The target was a DUF4303 domain-containing protein from Chryseobacterium.

Target sequence: MAKSMYENLKLLNIELKNHLEEIKDELIKDFVQVLKGENVDYLRGKTKSDMKALYFEYEYDDLDIIAWGADQKGNIITHTMFLPCQKKRQINKSENWNSFLPEKIWTAATDFQEQYGEEDDFDDFWDEYNEEKYRLFENWFFECWKKAAEQSKVIFDAYFSIHDTYFRTDLNTFKTINDDEIAERYKNN

Starting minibinder sequence: MTKAELQAQYEEISRLMRRYRRKSNGKFIRLFPSRYIIYPEDDPASRMVLRLLAERDALVAEYRAQ

The two are predicted to dock like this:
Amino acid sequence: MAKSMYENLKLLNIELKNHLEEIKDELIKDFVQVLKGENVDYLRGKTKSDMKALYFEYEYDDLDIIAWGADQKGNIITHTMFLPCQKKRQINKSENWNSFLPEKIWTAATDFQEQYGEEDDFDDFWDEYNEEKYRLFENWFFECWKKAAEQSKVIFDAYFSIHDTYFRTDLNTFKTINDDEIAERYKNN
Amino acid sequence: MTKAELQAQYEEISRLMRRYRRKSNGKFIRLFPSRYIIYPEDDPASRMVLRLLAERDALVAEYRAQ
Repeated sequence: MAKSMYENLKLLNIELKNHLEEIKDELIKDFVQVLKGENVDYLRGKTKSDMKALYFEYEYDDLDIIAWGADQKGNIITHTMFLPCQKKRQINKSENWNSFLPEKIWTAATDFQEQYGEEDDFDDFWDEYNEEKYRLFENWFFECWKKAAEQSKVIFDAYFSIHDTYFRTDLNTFKTINDDEIAERYKNN
Repeated sequence: MTKAELQAQYEEISRLMRRYRRKSNGKFIRLFPSRYIIYPEDDPASRMVLRLLAERDALVAEYRAQ
């Protein structure tokens, strides 16, 4: 019964959604601090006034978020940074996975892949599982950003995407914007 | 093709590329400040990712030419 066995992947995404809901206040708090320019010393001496845009990307394997800042010319002026709530998870690696994807969900999904990965219909179920996982994570990120923008009362240019893409989400409008359109915003015309 | 059609095709190729990345034995070389994946040419799934990346780059070039 391949269909019934693959229903367990859907349960893993329900577990992920519940987990993300449980931790959302941590991310909202970090975003408020970033938007207010507080607690940004990890940008190696850069201040918020030096930055004109923030970029967030996530890796699809483990849902880690990386971030960096760019100046008015689009130059990257910070090191890659991790959010405080994310750094806490990375420090506690002996008991917790270093990502927003909980270790037991990752392990269960990996065990399914090892057990069923050679079956004819596995790829379609695996794609469905992963694409839903990305959608859940992105929607959670967007909700957290919206809440943080409301709480901080700060408008700041920020962009979000999965790793290695030309099309991003503008976090002020939640509409698609590409790298060339972003570059045009910071040209001194 | 229109910009909307090019974007839709970009997204479809990106979804297919993610399938082959998940099947590949690509290895991270740099985790900080950015993640970088090397796709070995002796791995068929990695070769498909590299082909799809090239096709995606061509779509961006066409999109820019609009």

All structures and outcomes below were computed from models of the binding interface, not measured.

## Mutant 1

With p.Tyr10Leu/p.Arg22Val/p.Pro33Gln/p.Arg35Tyr, binding was predicted to be far poorer than for the starting design, the first parent sequence. In the parent, binder Arg22 formed a salt bridge with target Asp127, and binder Arg35 paired with target Asp62 and Asp64. Both charges were removed, but the mutant could not be placed reliably on the target, leaving the cause unresolved.

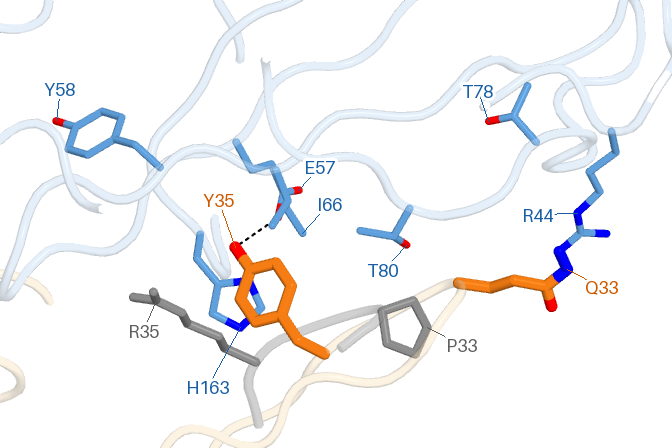
Binder p.Arg35Tyr and p.Pro33Gln are shown with target Glu57, Ile66 and His163, with old side chains gray, new ones orange and target residues blue. Each close-up shows one of several predicted models, with close polar atoms joined by dashes; the text counts only contacts that most of the models share.

## Mutant 2

Within the binder, p.Phe32Trp left predicted affinity about the same. This loop phenylalanine had no lasting contact, whereas tryptophan lay against target Ile76, Thr78, His79 and Thr80. The added packing brought no evident benefit, and the parent was kept.

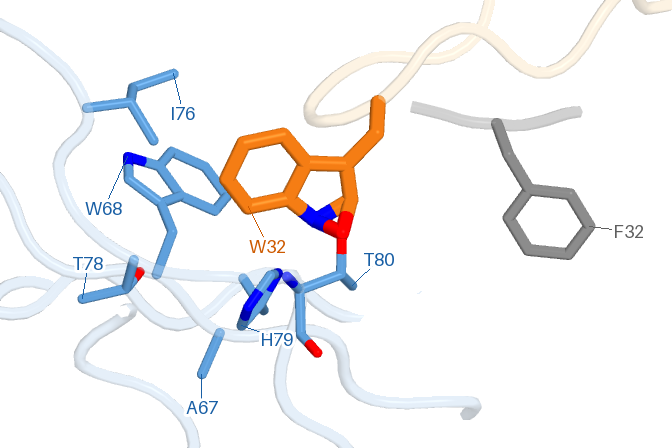
Binder p.Phe32Trp is shown with target Ile76, Thr78, His79 and Thr80, the old binder laid onto the new pose.

## Mutant 3

Once p.Arg19Asn/p.Lys23His/p.Arg56Tyr/p.Val60Lys was introduced, the predicted interaction was severely undermined. Binder Arg19 and Lys23 had paired with an acidic patch formed by target Asp123, Asp124 and Asp127, and binder Arg56 with target Asp164. Lost charge pairing was a plausible cause, though no dependable binding arrangement emerged to confirm it.

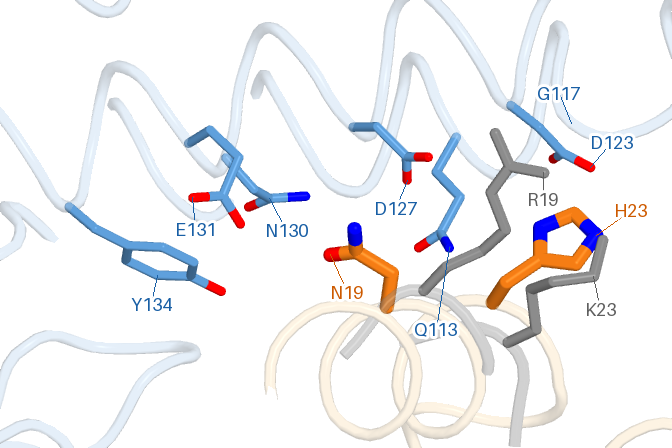
Binder p.Arg19Asn and p.Lys23His are shown with target Asp123 and Asp127.

## Mutant 4

The p.Phe32Pro/p.Ile38Phe/p.Tyr39Gly/p.Arg64Gln mutant's predicted affinity was roughly maintained. Binder positions 32, 38 and 39 made no persistent contact before or after. In the second helix, binder Gln64 replaced a salt bridge to target Asp180 with a hydrogen bond, suggesting that the charge was dispensable. The binder shifted on the target, and the parent was retained.

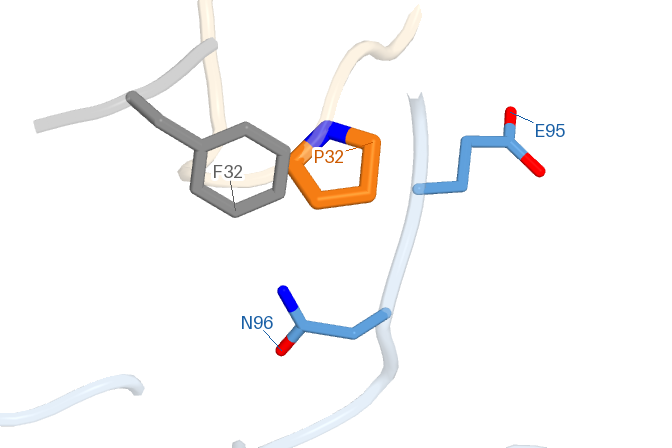
Binder p.Phe32Pro is shown with target Glu95 and Asn96, the old binder laid onto the new pose.

## Mutant 5

With p.Tyr10Leu/p.Phe32Met/p.Ile37Ala/p.Tyr63Phe, binding was expected to be poorer. Binder Leu10 still rested against target Tyr166 and Phe167 but lost the hydrogen bond to the Tyr166 backbone. Binder Tyr63 had packed against both rings, whereas Phe63 only grazed Tyr166. Binder Met32 gained contact with target Ile66 and Trp68, and the whole binder moved, so no single substitution could be blamed.

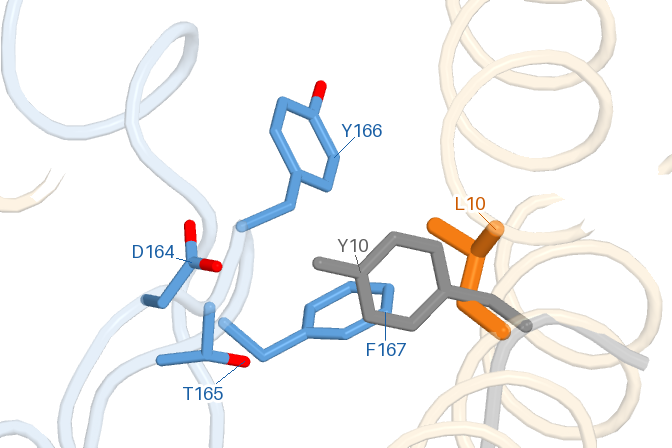
Binder p.Tyr10Leu is shown with target Tyr166 and Phe167.

## Mutant 6

Within the binder, p.Arg35Gly increased predicted affinity. The loop arginine had lain against target Glu59, formed salt bridges with Asp62 and Asp64, and hydrogen-bonded through its backbone to His163. Glycine only brushed His163, while binder Phe32 gained packing against target Thr78. A small, flexible residue may have let the loop settle better, outweighing the lost salt bridges. This mutant became the parent sequence.

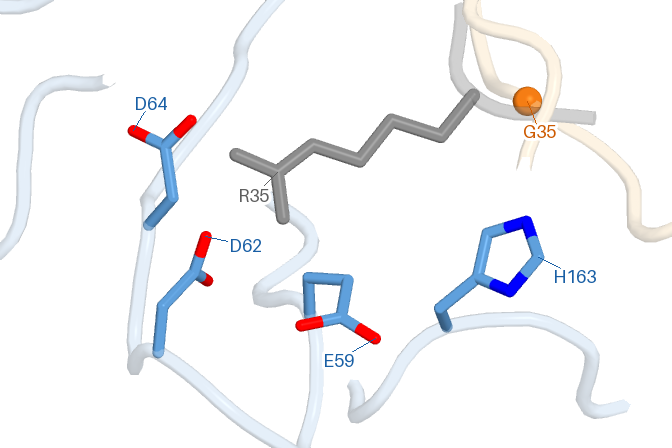
Binder p.Arg35Gly is shown with target Glu59, Asp62, Asp64 and His163.

## Mutant 7

Once p.Gln7Arg/p.Arg19Lys/p.Phe32Tyr/p.Val60Met was made in the new parent, the modelled interaction weakened. Binder Arg7 and Tyr32 added hydrogen bonds to target Thr176 and the Thr78 backbone, respectively. However, binder Lys19 lost arginine's salt bridges to target Asp124 and Asp127. Arginine's reach and broad charged tip may have mattered there, although that substitution was not tested alone.

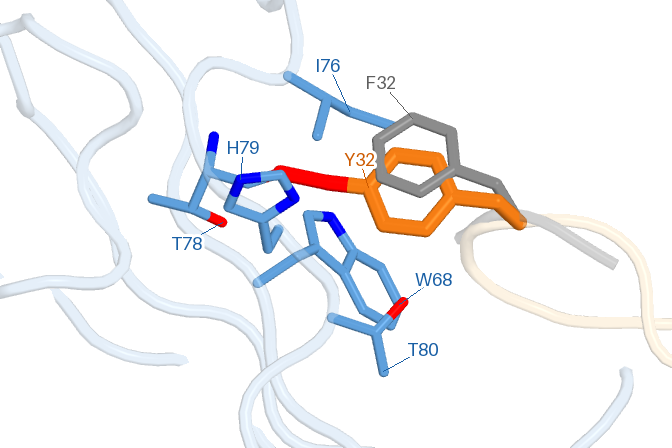
Binder p.Phe32Tyr is shown with target Ile76, Thr78, His79 and Thr80.

## Mutant 8

The p.Tyr10Ala/p.Arg15Tyr/p.Arg18Lys/p.Arg21Leu mutant's predicted affinity fell sharply. These substitutions stripped the binder's first helix of the ring facing target Tyr166 and Phe167, and of arginines facing target Glu131, Glu59 and Asp61. The modelled complex was too uncertain to show which loss mattered.

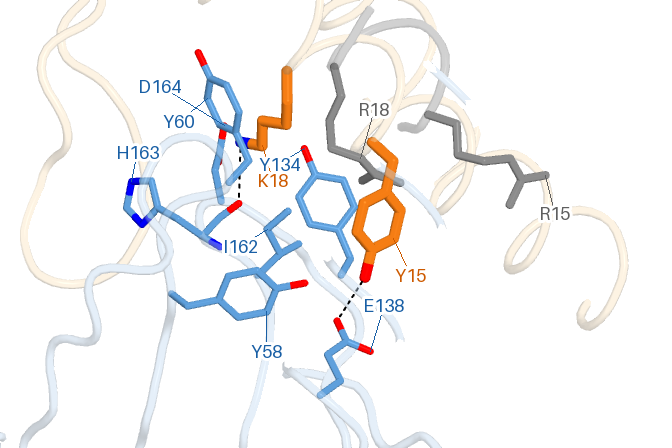
Binder p.Arg18Lys and p.Arg15Tyr are shown with target Tyr60, Tyr134 and Glu138.

## Mutant 9

With p.Arg18Ile alone, binding was predicted to be poorer. Isoleucine preserved the first helix's packing against target Tyr60 and Tyr134 but could not replace the salt bridge to Glu131. Nearby, binder Arg22 exchanged its bridge to target Asp127 for hydrogen bonds to Thr110 and Gln113. Hydrophobic contact alone thus appeared insufficient at binder position 18.

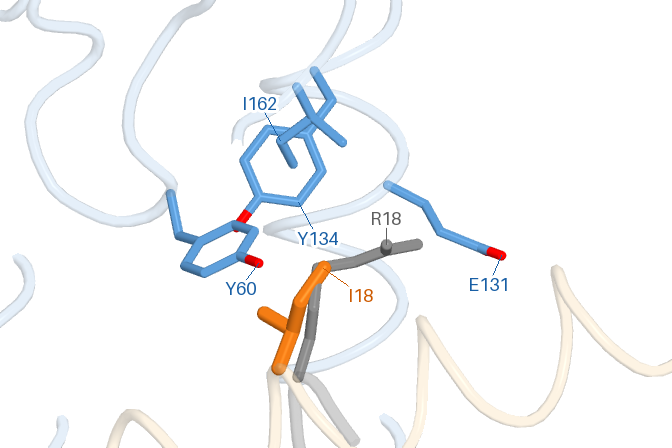
Binder p.Arg18Ile is shown with target Tyr60, Glu131 and Tyr134.

## Mutant 10

Within the binder, p.Arg18Gln/p.Phe32Arg/p.Tyr63Gly/p.Arg64Glu greatly decreased predicted affinity. The substitutions removed the charged partner of target Glu131, deleted rings that had met target Ile76 and Tyr166, and put an acid where arginine had paired with target Asp180. Any of these could have contributed, but no trustworthy pose was obtained.

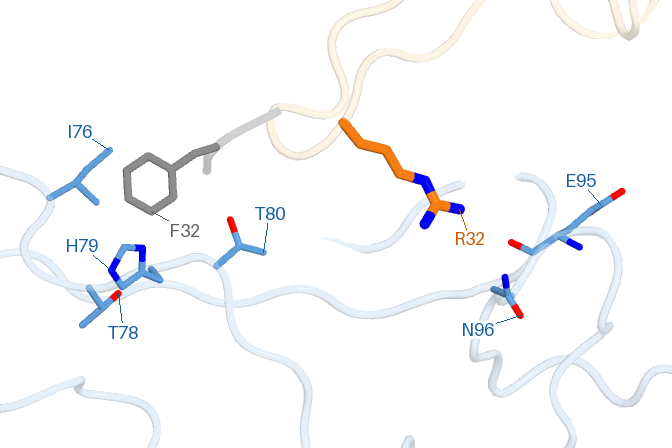
Binder p.Phe32Arg is shown with target Ile76, Thr78 and His79, the mutant laid onto the earlier design's pose.

## Mutant 11

Once p.Asn25Lys/p.Arg30Tyr/p.Leu31Gln/p.Ile38Phe was made, the predicted interaction remained much as in the parent, which was kept. In the binder's first strand, Arg30 had paired with target Asp64 and touched Phe82, whereas binder Tyr30 packed against and hydrogen-bonded to target Thr80. The other substituted positions had no stable contacts. Offsetting effects could not be excluded.

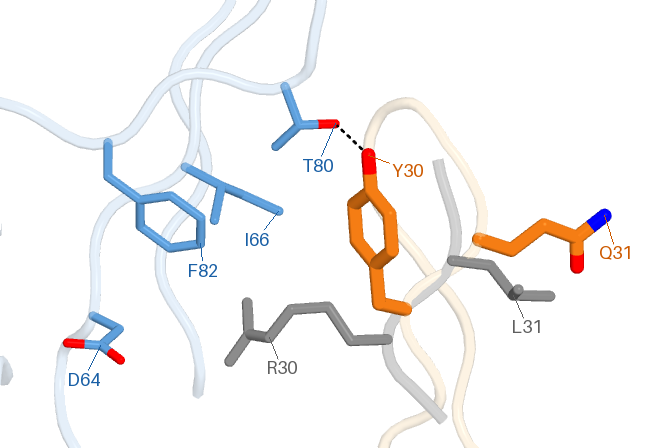
Binder p.Arg30Tyr and p.Leu31Gln are shown with target Asp64, Thr80 and Phe82.

## Mutant 12

The p.Gln7Ile/p.Tyr10His/p.Leu31Gly/p.Phe32Tyr mutant's computed affinity was essentially maintained. Binder Ile7 and His10 preserved packing against target Phe167. His10 lacked tyrosine's hydrogen bond to the target Tyr166 backbone, while binder Tyr32 gained one to the target Thr78 backbone. The lost bond therefore seemed dispensable or compensated. The parent stayed unchanged.

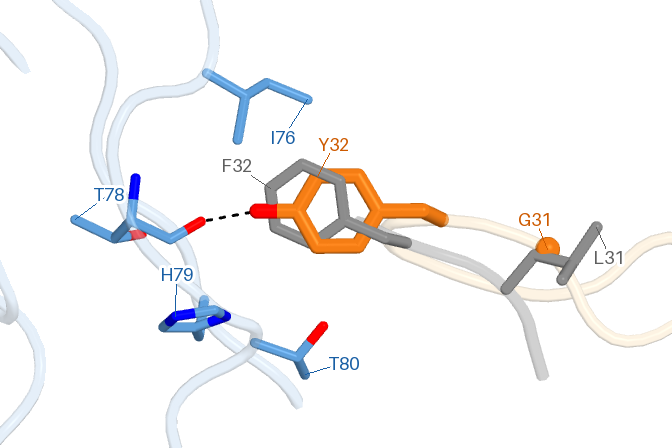
Binder p.Phe32Tyr and p.Leu31Gly are shown with target Ile76, Thr78 and His79.

## Mutant 13

With p.Leu31Gln, binding was expected to be comparable. Neither the hydrophobic nor the polar side chain engaged the target consistently from this loop position, and the parent was retained.

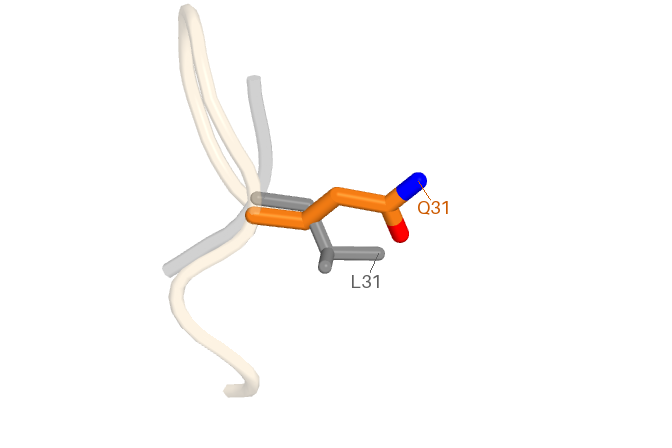
Binder p.Leu31Gln is shown, with no target residue close enough to draw.

## Mutant 14

Within the binder, p.Ile38Phe did not appreciably alter predicted affinity. This second-strand position lacked a regular target partner with either residue, which probably explained its tolerance. The parent was again kept.

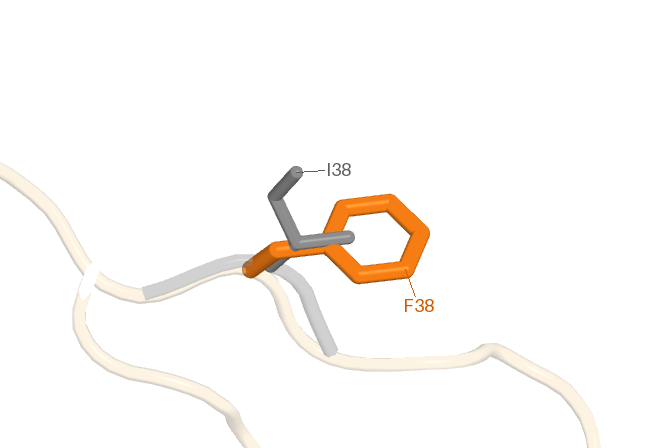
Binder p.Ile38Phe is shown, with no target residue within drawing range.

## Mutant 15

Once p.Arg19Asn/p.Arg22His/p.Gly35Thr/p.Arg64Tyr was introduced, the modelled interaction was greatly weakened. Binder Asn19 hydrogen-bonded to target Asp127, and binder His22 to target Asn130 and Tyr134, but both positions lost their salt bridges. Binder Tyr64 kept only packing against target Asp180, and binder Thr35, like glycine, scarcely reached target His163. Neutral hydrogen bonds may have been poor replacements for charge pairs, although individual effects were not separated.

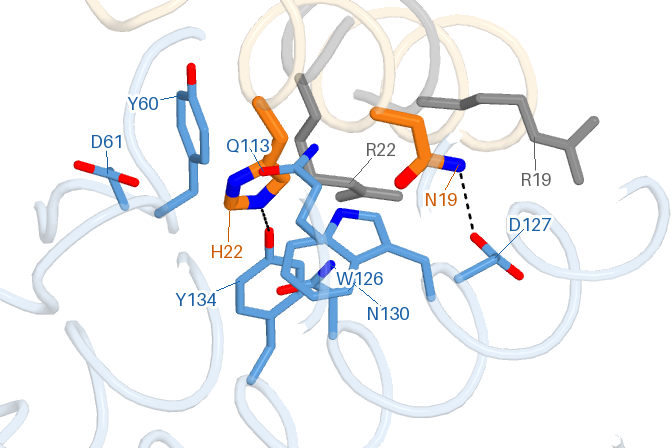
Binder p.Arg22His and p.Arg19Asn are shown with target Trp126, Asp127, Asn130 and Tyr134.

## Mutant 16

The p.Arg64Lys mutant's predicted affinity stayed near that of the parent, which was retained. Binder Lys64 gave up the salt bridge to target Asp180 and leaned against target Tyr166 instead. As in mutant 4, that bridge appeared unnecessary.

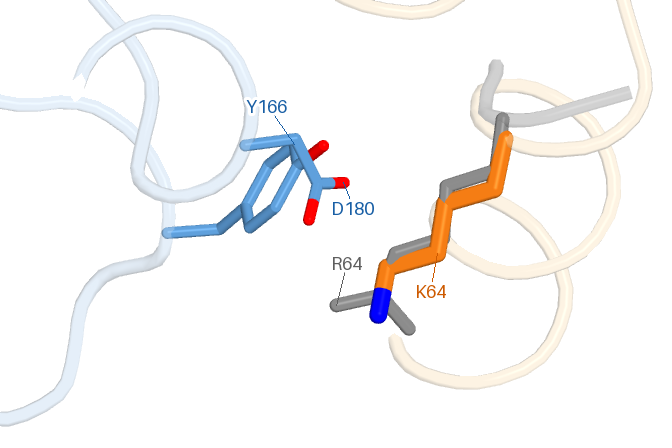
Binder p.Arg64Lys is shown with target Tyr166 and Asp180.

## Mutant 17

With p.Asn25Lys/p.Leu31Gln/p.Ile38Phe/p.Ala61Glu, binding was predicted to be far better, and all four substitutions were kept. Their own contacts did not explain this: binder Gln31 grazed target His163, and the others had no lasting partner. Elsewhere, binder Lys3 gained a salt bridge to target Glu181 and a hydrogen bond to the Thr176 backbone, while binder Arg21 and Arg22 lost bridges to target Asp61 and Asp127, respectively.

Both p.Leu31Gln and p.Ile38Phe had been neutral alone, and also together with p.Asn25Lys and p.Arg30Tyr in mutant 11. The second-helix substitution p.Ala61Glu might have helped indirectly, or p.Arg30Tyr might have masked a benefit earlier, so the gain could be credited only to the combination.

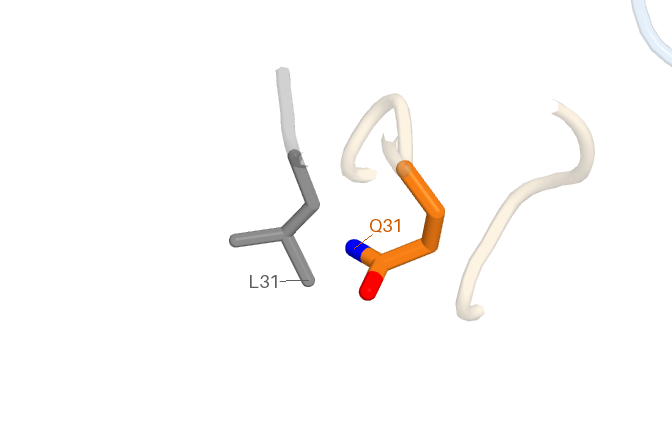
Binder p.Leu31Gln is shown, with no target residue near enough to include.

## What the predictions favored

Mutant 17 was the best design overall. It carried p.Asn25Lys/p.Leu31Gln/p.Arg35Gly/p.Ile38Phe/p.Ala61Glu and was predicted to bind far better than the starting design.

Final sequence: MTKAELQAQYEEISRLMRRYRRKSKGKFIRQFPSGYIFYPEDDPASRMVLRLLAERDALVEEYRAQ

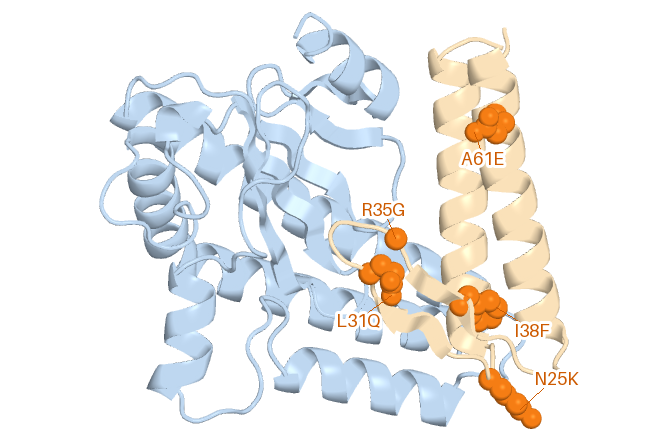
The final complex is shown with the target pale blue, the binder pale orange and side chains that differ from the start as orange spheres.

The predictions favored a basic first helix facing the target's acidic residues, with arginine at binder positions 15, 18, 19, 21 and 22 and lysine at 3 and 23. The clearest evidence concerned binder Arg18, which combined a salt bridge with packing against tyrosines. Target Tyr166 and Phe167 formed a packing surface covered by binder Leu6, Gln7, Tyr10 and Val60, and only mutants retaining a ring at position 10 matched or surpassed their parent.

Between the helices, the models preferred glycine to arginine at binder position 35, with binder Arg30 and Tyr36 meeting target Glu59 and His163. Binder positions 31, 32 and 38 accepted different side chains, and position 64 accepted lysine or glutamine. The predictions argued against a purely hydrophobic residue at position 18 and, above all, against combinations that removed several of the interface's positive charges at once.